User: Here are two sequences, a bacterial IstB-like ATP-binding protein domain-containing protein (possibly just one domain of it) and a nanobody designed against it.

Target: MGMASRKHFEQAATSIAALGRSELKRRIKNFRGRFRLDFTEDYLNDLSVDRLRHILLAALINAKAHG

Starting nanobody: EVQLVESGGGLVQPGGSLRLSCAASGRTSSILDVGWFRQAPGQEREFVALIWIISGSTDYSDSAKGRFTISRDNAKNTVYLQMNSLKPEDTGVYFCAARTITGGGKKYWGQGTQVTVSS

Predicted structure:
Amino acid sequence: MGMASRKHFEQAATSIAALGRSELKRRIKNFRGRFRLDFTEDYLNDLSVDRLRHILLAALINAKAHG
Amino acid sequence: EVQLVESGGGLVQPGGSLRLSCAASGRTSSILDVGWFRQAPGQEREFVALIWIISGSTDYSDSAKGRFTISRDNAKNTVYLQMNSLKPEDTGVYFCAARTITGGGKKYWGQGTQVTVSS
Repeated sequence: MGMASRKHFEQAATSIAALGRSELKRRIKNFRGRFRLDFTEDYLNDLSVDRLRHILLAALINAKAHG
Repeated sequence: EVQLVESGGGLVQPGGSLRLSCAASGRTSSILDVGWFRQAPGQEREFVALIWIISGSTDYSDSAKGRFTISRDNAKNTVYLQMNSLKPEDTGVYFCAARTITGGGKKYWGQGTQVTVSS
């Protein structure tokens, strides 16, 4: 992991903060990695935007830890 | 998955304090949040407090606000509930619960720790 990789990680975290509810839900539902995010539509609909950001960020962190 | 173990419960007089601990093991990096819930005999479990692990953001029930503080020590994989100004109505079994990125919103529960507030 060089300096470019760290910049991509930091840029991804910044871009998550800028995403709206609709796009956050889309990225969570379409997340592809070594594991699945198995959240129902109803569960996601009950969460605040900040909680959706937490889920997506946690998924990215866990993908890098295993990837 | 994750396993949770509560500790720190006990008998305390009204006005006293206790600190509960929720120790997590297993896939702890997958934890999104940890909450405390309590249950008096014959009652349903009631939400007390919640902390989101990455941001540190917290939520409290009306009965906990101003008296209880939830906190985390990520190095120890442990969440705490500091309970001050305890009242007899705080008596019950206190459970911690975690939600994970792979659990689809499911709560993983600990076994509980008894808190008794009595003179």

Where do they meet?

Advisor: On a helical face of the target bearing Arg51, His54, Ile55, Ala58 and Asn62, and on a loop bearing Phe35 and Phe39. All three nanobody CDRs take part. Numbering is sequential along each chain, with no antibody scheme. Every structure and binding outcome here is computed rather than measured.

User: Call the best nanobody so far the parent sequence, and make each mutant from it. Its Trp52, in CDR2, rests against target Arg51 and His54. Trp52Tyr: keep or toss?

Advisor: Toss; predicted binding worsens. The mutant has no reliable pose. In this arrangement, tyrosine's smaller ring may not replace tryptophan's broad surface.

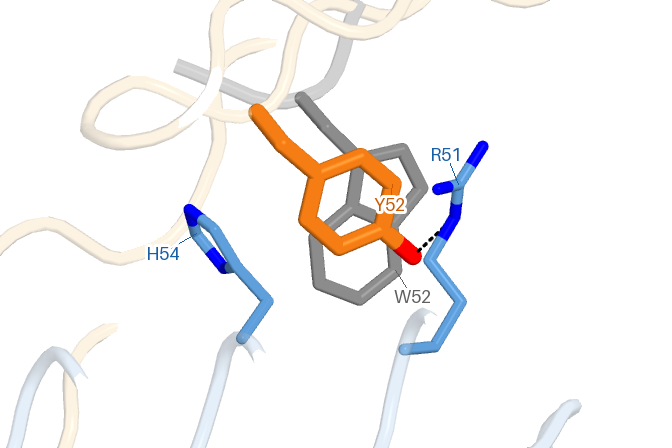
Trp52Tyr beside target Arg51 and His54, with the old side chain gray, the new one orange and target residues blue. Throughout, dashed lines are the polar contacts of just the one model drawn; the text follows the consensus of the predictions, so the two can differ.

User: Ser29 in CDR1 hydrogen-bonds to target Asn62, and Ile101 in CDR3 packs against target Phe35, Ala58 and Asn62. Does Ser29Phe + Trp52Tyr + Ile101Phe outperform the parent sequence?

Advisor: No, it is predicted to underperform, and its placement is uncertain. Phenylalanine lacks serine's hydroxyl, but Trp52Tyr alone already fares worse, so the other edits cannot be judged.

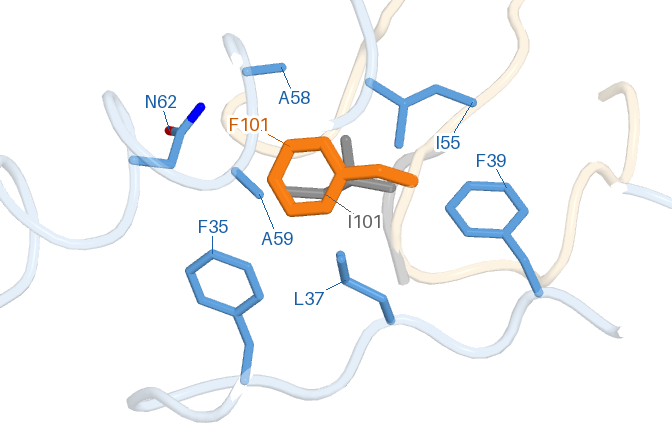
Ile101Phe near target Phe35, Ala58 and Asn62.

User: Gly103 in CDR3 has no lasting target contact. Can Trp52Tyr + Ile101Phe + Gly103Asp out-bind the parent sequence?

Advisor: No, it falls short in the prediction. No dependable pose emerges to show what the aspartate contributes.

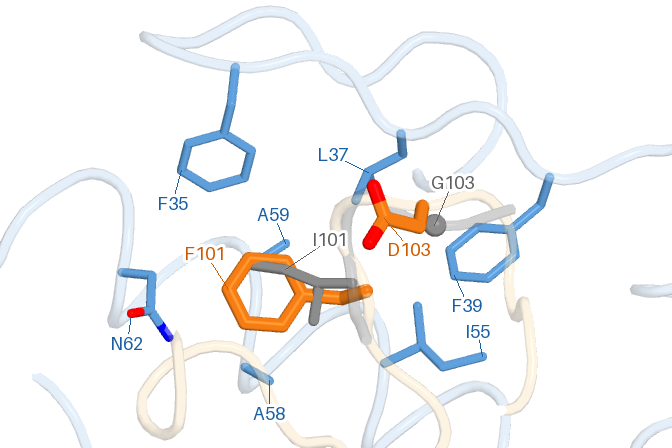
Ile101Phe + Gly103Asp, with target Phe35, Leu37 and Phe39.

User: Ser57 in CDR2 grazes target Arg51. Would Trp52Tyr + Ser57Thr be expected to raise or lower binding?

Advisor: Lower it, most likely. The docking stays unresolved, and threonine's extra methyl group apparently does not offset the tyrosine.

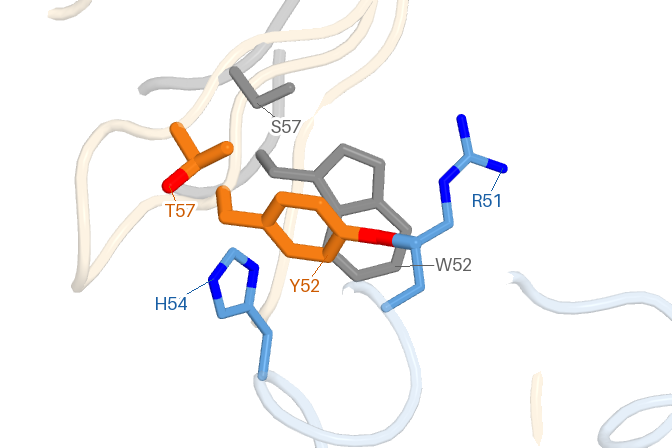
Trp52Tyr + Ser57Thr near target Arg51 and His54.

User: Leave Trp52 in place and characterise Ile101Phe + Gly103Asp, which replaces the isoleucine against target Ala58 and the contact-free glycine.

Advisor: Impaired binding is predicted, with no trustworthy pose. A bulkier ring or the loss of glycine's flexibility could disturb CDR3, but this pair does not separate them.

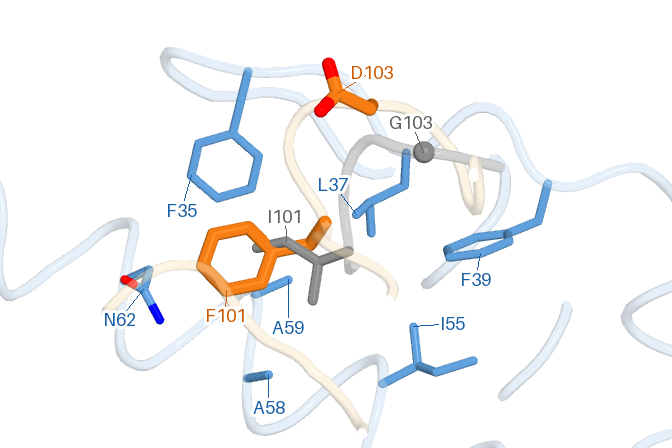
Ile101Phe + Gly103Asp, with target Phe35, Ala58 and Asn62.

User: Ser29 hydrogen-bonds to target Asn62, partly through backbone. Is binding preserved with Ser29Asn?

Advisor: Yes, essentially preserved in the model. Asn29 retains only the backbone bond. Target His54 loses its contacts with binder Ser55 but gains a backbone hydrogen bond with binder Ile54. These changes may roughly cancel, and the parent sequence stays.

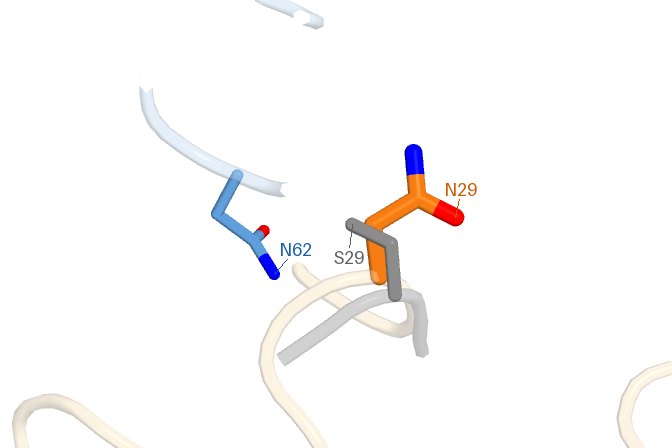
Ser29Asn beside target Asn62.

User: Leu32 in CDR1 packs against target Phe39 and Ile55. In CDR3, Thr100 skims target Phe39, and Gly105 skims target Phe39 and Tyr43. Leu32Phe + Thr100Gly + Gly105Ser: keep or toss?

Advisor: Toss; computed binding worsens, and the nanobody finds no clear position. Crowding at 32 or altered CDR3 flexibility is plausible, though neither is isolated.

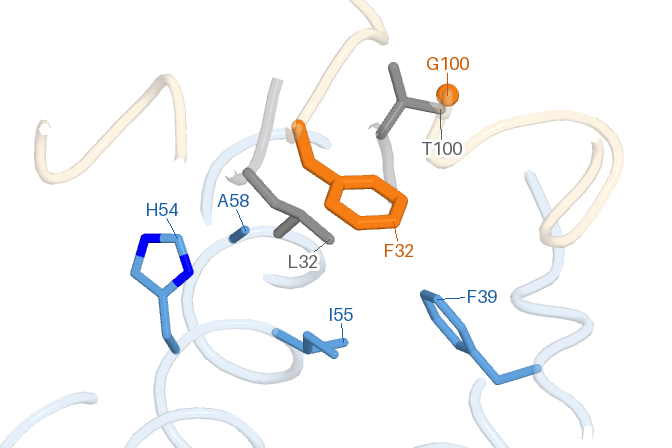
Leu32Phe + Thr100Gly, with target Phe39, His54, Ile55 and Ala58.

User: Trp52 and Ile101 both lie against the target's helical face. Does Trp52Tyr + Ile101Phe, with nothing else, outperform the parent sequence?

Advisor: No, it is expected to underperform. The pose is unreliable, so the phenylalanine shows no sign of compensating for the tyrosine here.

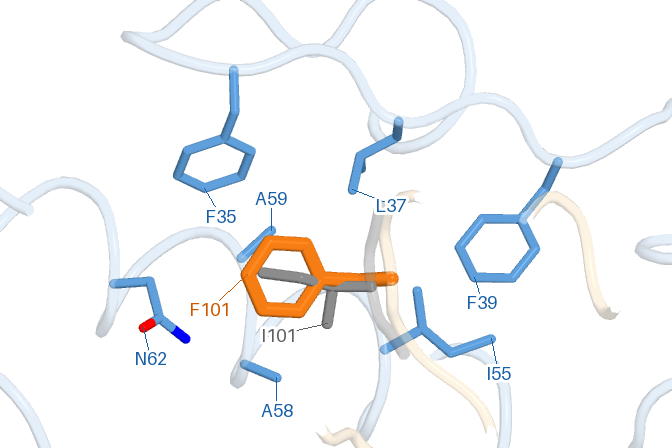
Ile101Phe among target Phe35, Ile55, Ala58 and Asn62.

User: Can Ser57Leu, replacing that light touch on target Arg51, out-bind the parent sequence?

Advisor: No, it is predicted to fall short, without a settled pose. A larger, greasy side chain may sit poorly beside the charged arginine.

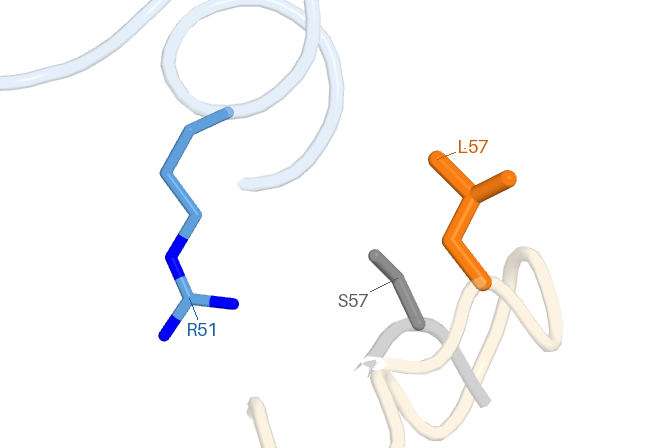
Ser57Leu near target Arg51.

User: Arg99 in CDR3 just brushes target Tyr43. Should Arg99Phe raise or lower binding?

Advisor: Lower it, according to the prediction. No convincing complex forms, and arginine's faint contact does not explain the loss.

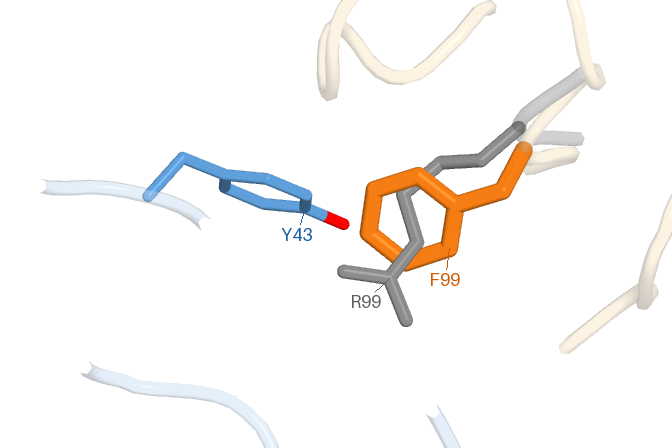
Arg99Phe near target Tyr43.

User: Characterise Trp52Asn + Arg99Trp + Gly105Leu. The old residues are the tryptophan on target Arg51 and His54, and two that lightly touch target Tyr43.

Advisor: Impaired binding is expected, and the placement is doubtful. Asparagine removes the aromatic surface at 52 while the other edits add bulk to CDR3. Any could be responsible.

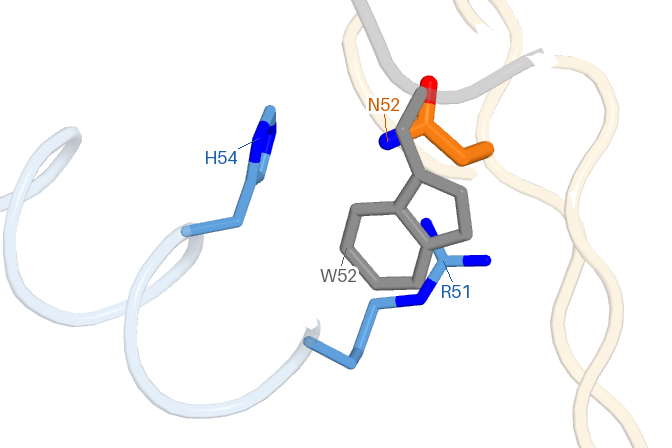
Trp52Asn beside target Arg51 and His54.

User: Is binding preserved with Ile101Phe alone, where isoleucine meets target Phe35, Ala58 and Asn62?

Advisor: No, predicted binding is reduced, and no firm pose appears. This edit therefore hurts this parent sequence by itself, perhaps because the rigid ring does not fit with the nanobody seated as it is.

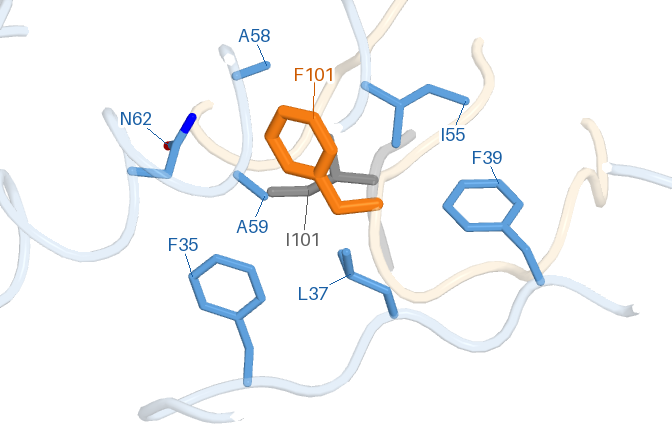
Ile101Phe alongside target Phe35, Ala58, Ala59 and Asn62.

User: Thr100 only grazes target Phe39, and Gly103 holds no regular contact. Thr100Phe + Gly103Asp: keep or toss?

Advisor: Keep; predicted binding improves, and this becomes the parent sequence. Neither new residue touches the target consistently. Instead, binder Ile101 gains packing against target Leu37, Phe39 and Ala59, while binder Ser29 releases target Asn62 and binder Ser55 stops packing on target His54. The pair may reshape CDR3 so that it sits deeper among hydrophobic residues, but neither edit can take sole credit.

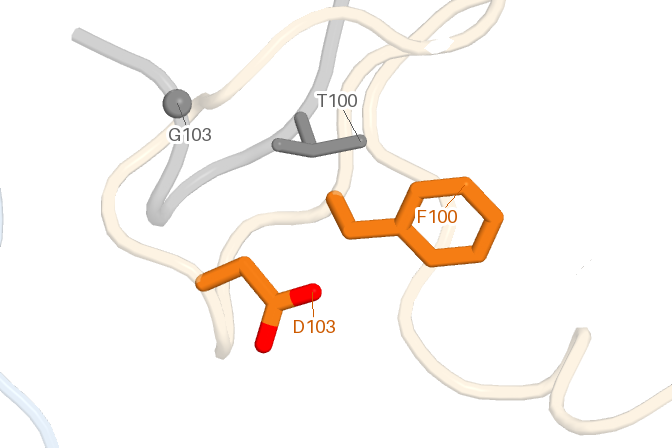
Thr100Phe + Gly103Asp, with no target residue close enough to draw.

User: Trp52 now contacts target Ile55 as well as Arg51 and His54. Does Trp52Tyr outperform this parent sequence?

Advisor: No, it is predicted to underperform by a wide margin, with no credible pose. This arrangement seems to rely on the larger ring spanning all three residues.

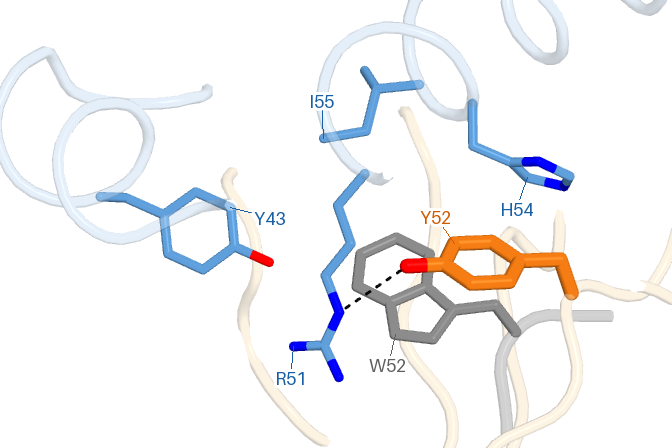
Trp52Tyr with target Tyr43, Arg51, His54 and Ile55.

User: Ile53 in CDR2 skims target His54, and Ile101 nestles among target Leu37, Phe39, Ala58, Ala59 and Asn62. Can Ile53Tyr + Ile101Gly out-bind the parent sequence?

Advisor: No, it falls far short in the model and cannot be placed with confidence. Glycine removes a side chain with many hydrophobic neighbours, a likely cause, although the tyrosine may contribute.

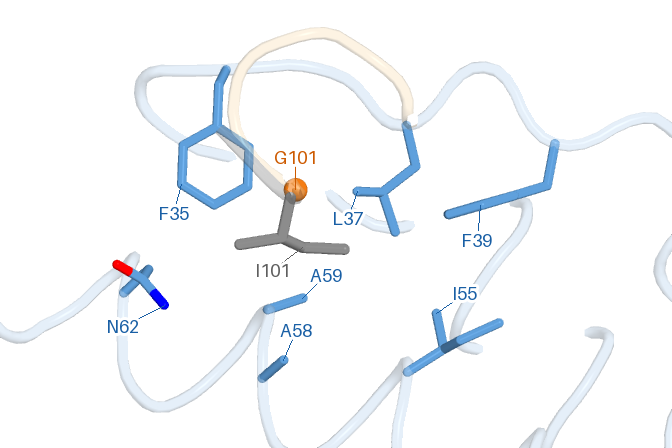
Ile101Gly laid onto the parent sequence's pose, near target Leu37, Phe39, Ala58 and Ala59.

User: Arg99 now packs against target Tyr43 and hydrogen-bonds to it. Would Arg99Phe raise or lower binding here?

Advisor: Lower it greatly, by the prediction, leaving the pose undetermined. Phenylalanine cannot make that hydrogen bond, which may matter in this arrangement, though the edit also hurt when the contact was faint.

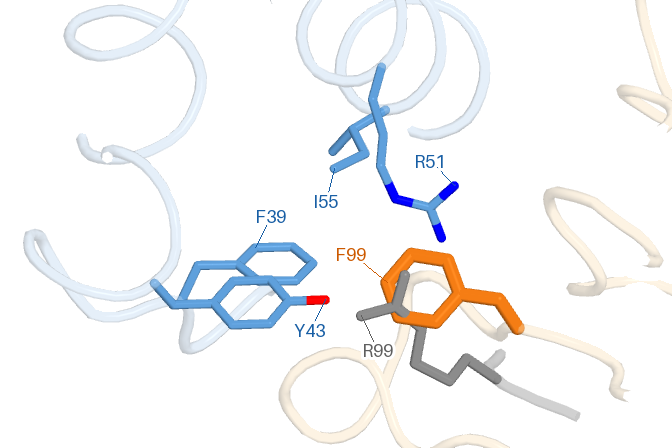
Arg99Phe with target Phe39, Tyr43, Arg51 and Ile55.

User: Characterise Ser57Thr + Arg99Phe + Ile101Phe. Ser57 brushes target Arg51, Arg99 holds target Tyr43, and Ile101 sits between the target's loop and helix.

Advisor: Improved binding is predicted, so this becomes the parent sequence. The pose shifts. Phe99 packs against target Tyr43 and Arg51, and Phe101 against target Phe35, Ile55, Ala58, Ala59 and Asn62. Thr57 has no persistent contact.

In CDR1, Asp33 gains a salt bridge to target Arg51 and Leu32 reaches target His54. In CDR2, Ser55 meets target Phe9, Trp52 leaves target Ile55, and Ile54 and Ser55 lose contacts with target His54.

Each phenylalanine hurt alone in an earlier parent sequence, so the new seating may be what accommodates them. Removing a positive charge near target Arg51 could also help the salt bridge form. No single edit is shown to be responsible.

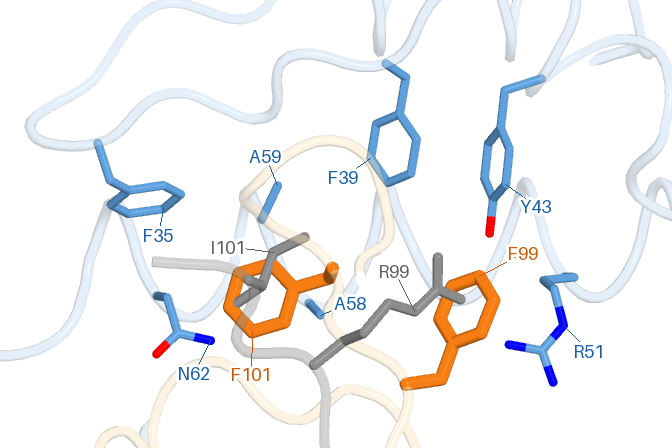
Arg99Phe + Ile101Phe, with target Phe35, Tyr43, Arg51, Ala58 and Asn62.

User: Trp52 currently lies against target Arg51 and His54. Is binding preserved with Trp52Tyr in this parent sequence?

Advisor: Preserved and greatly improved, the prediction says, making this the new parent sequence. Tyr52 still packs against target His54 and now hydrogen-bonds to target Arg51. A like-charge approach between binder Asp59 and target Asp50 disappears. Also lost are binder Ser55's contact with target Phe9 and binder Gly105's backbone hydrogen bond to target Tyr43.

The shifted pose probably puts tyrosine's hydroxyl within reach of the arginine, and less repulsion may add to the gain. An edit that hurt both earlier parent sequences helps this one.

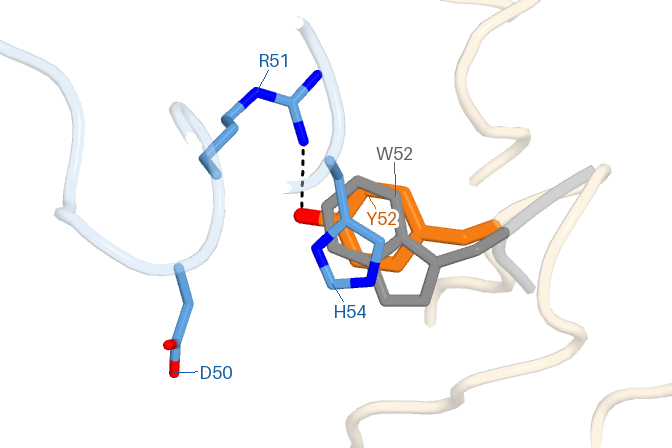
Trp52Tyr with target Asp50, Arg51 and His54.

User: Ile54 in CDR2 packs against target Phe9, Ala58 and Ile61. Ile54Leu: keep or toss?

Advisor: Either; predicted binding is about the same, so the parent sequence stays. Leu54 retains target Ala58 and Ile61 but loses Phe9. A similarly sized hydrophobic side chain seems sufficient here.

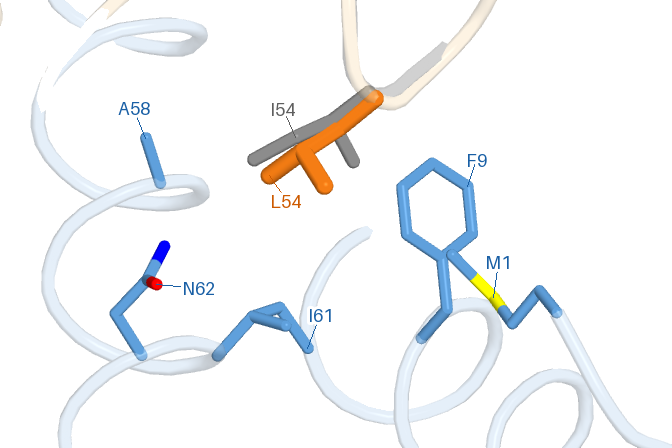
Ile54Leu near target Phe9, Ala58 and Ile61.

User: Which design is best overall?

Advisor: The one carrying Trp52Tyr + Ser57Thr + Arg99Phe + Thr100Phe + Ile101Phe + Gly103Asp. It is predicted to bind far better than the start, with moderate confidence in its interface.

Its sequence is: EVQLVESGGGLVQPGGSLRLSCAASGRTSSILDVGWFRQAPGQEREFVALIYIISGTTDYSDSAKGRFTISRDNAKNTVYLQMNSLKPEDTGVYFCAAFFFTDGGKKYWGQGTQVTVSS

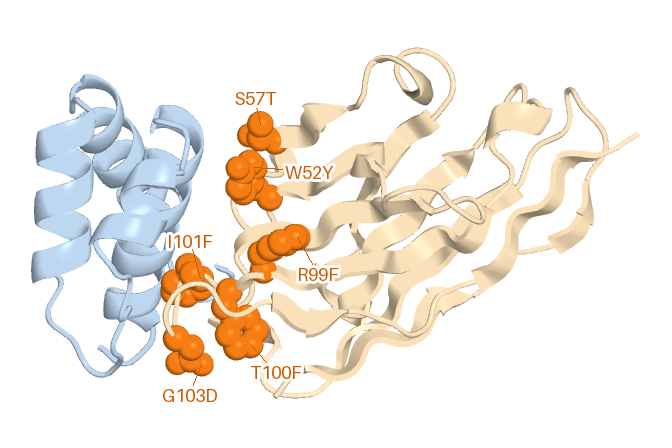
The whole final complex, with the target pale blue, the binder pale orange and side chains that differ from the start as orange spheres.

User: What does this target want from a binder?

Advisor: The predictions favor polar partners for target Arg51, here a salt bridge from binder Asp33 and a hydrogen bond from binder Tyr52. Along the helical face they favor hydrophobic cover. Binder Leu32 lies on target His54 and Ile55, Tyr52 also rests on His54, and isoleucine or leucine at binder position 54 covers target Ala58 and Ile61.

In CDR3 they favor a substantial hydrophobic side chain at 101, with Phe101 lying against target Phe35, Ala58, Ala59 and Asn62. Binder Thr102 adds packing on target Phe35, while binder Asp103 and Gly104 form backbone-to-backbone hydrogen bonds with target Leu37.

They argue against leucine at binder position 57, at least in the starting design, and probably against emptying position 101 or bringing an acidic residue close to target Asp50. Above all, they caution against treating the aromatic edits as independent. Tyr52, Phe99 and Phe101 each lower predicted binding when introduced alone into an earlier parent sequence, and are favored only with the accompanying edits and the shifted pose.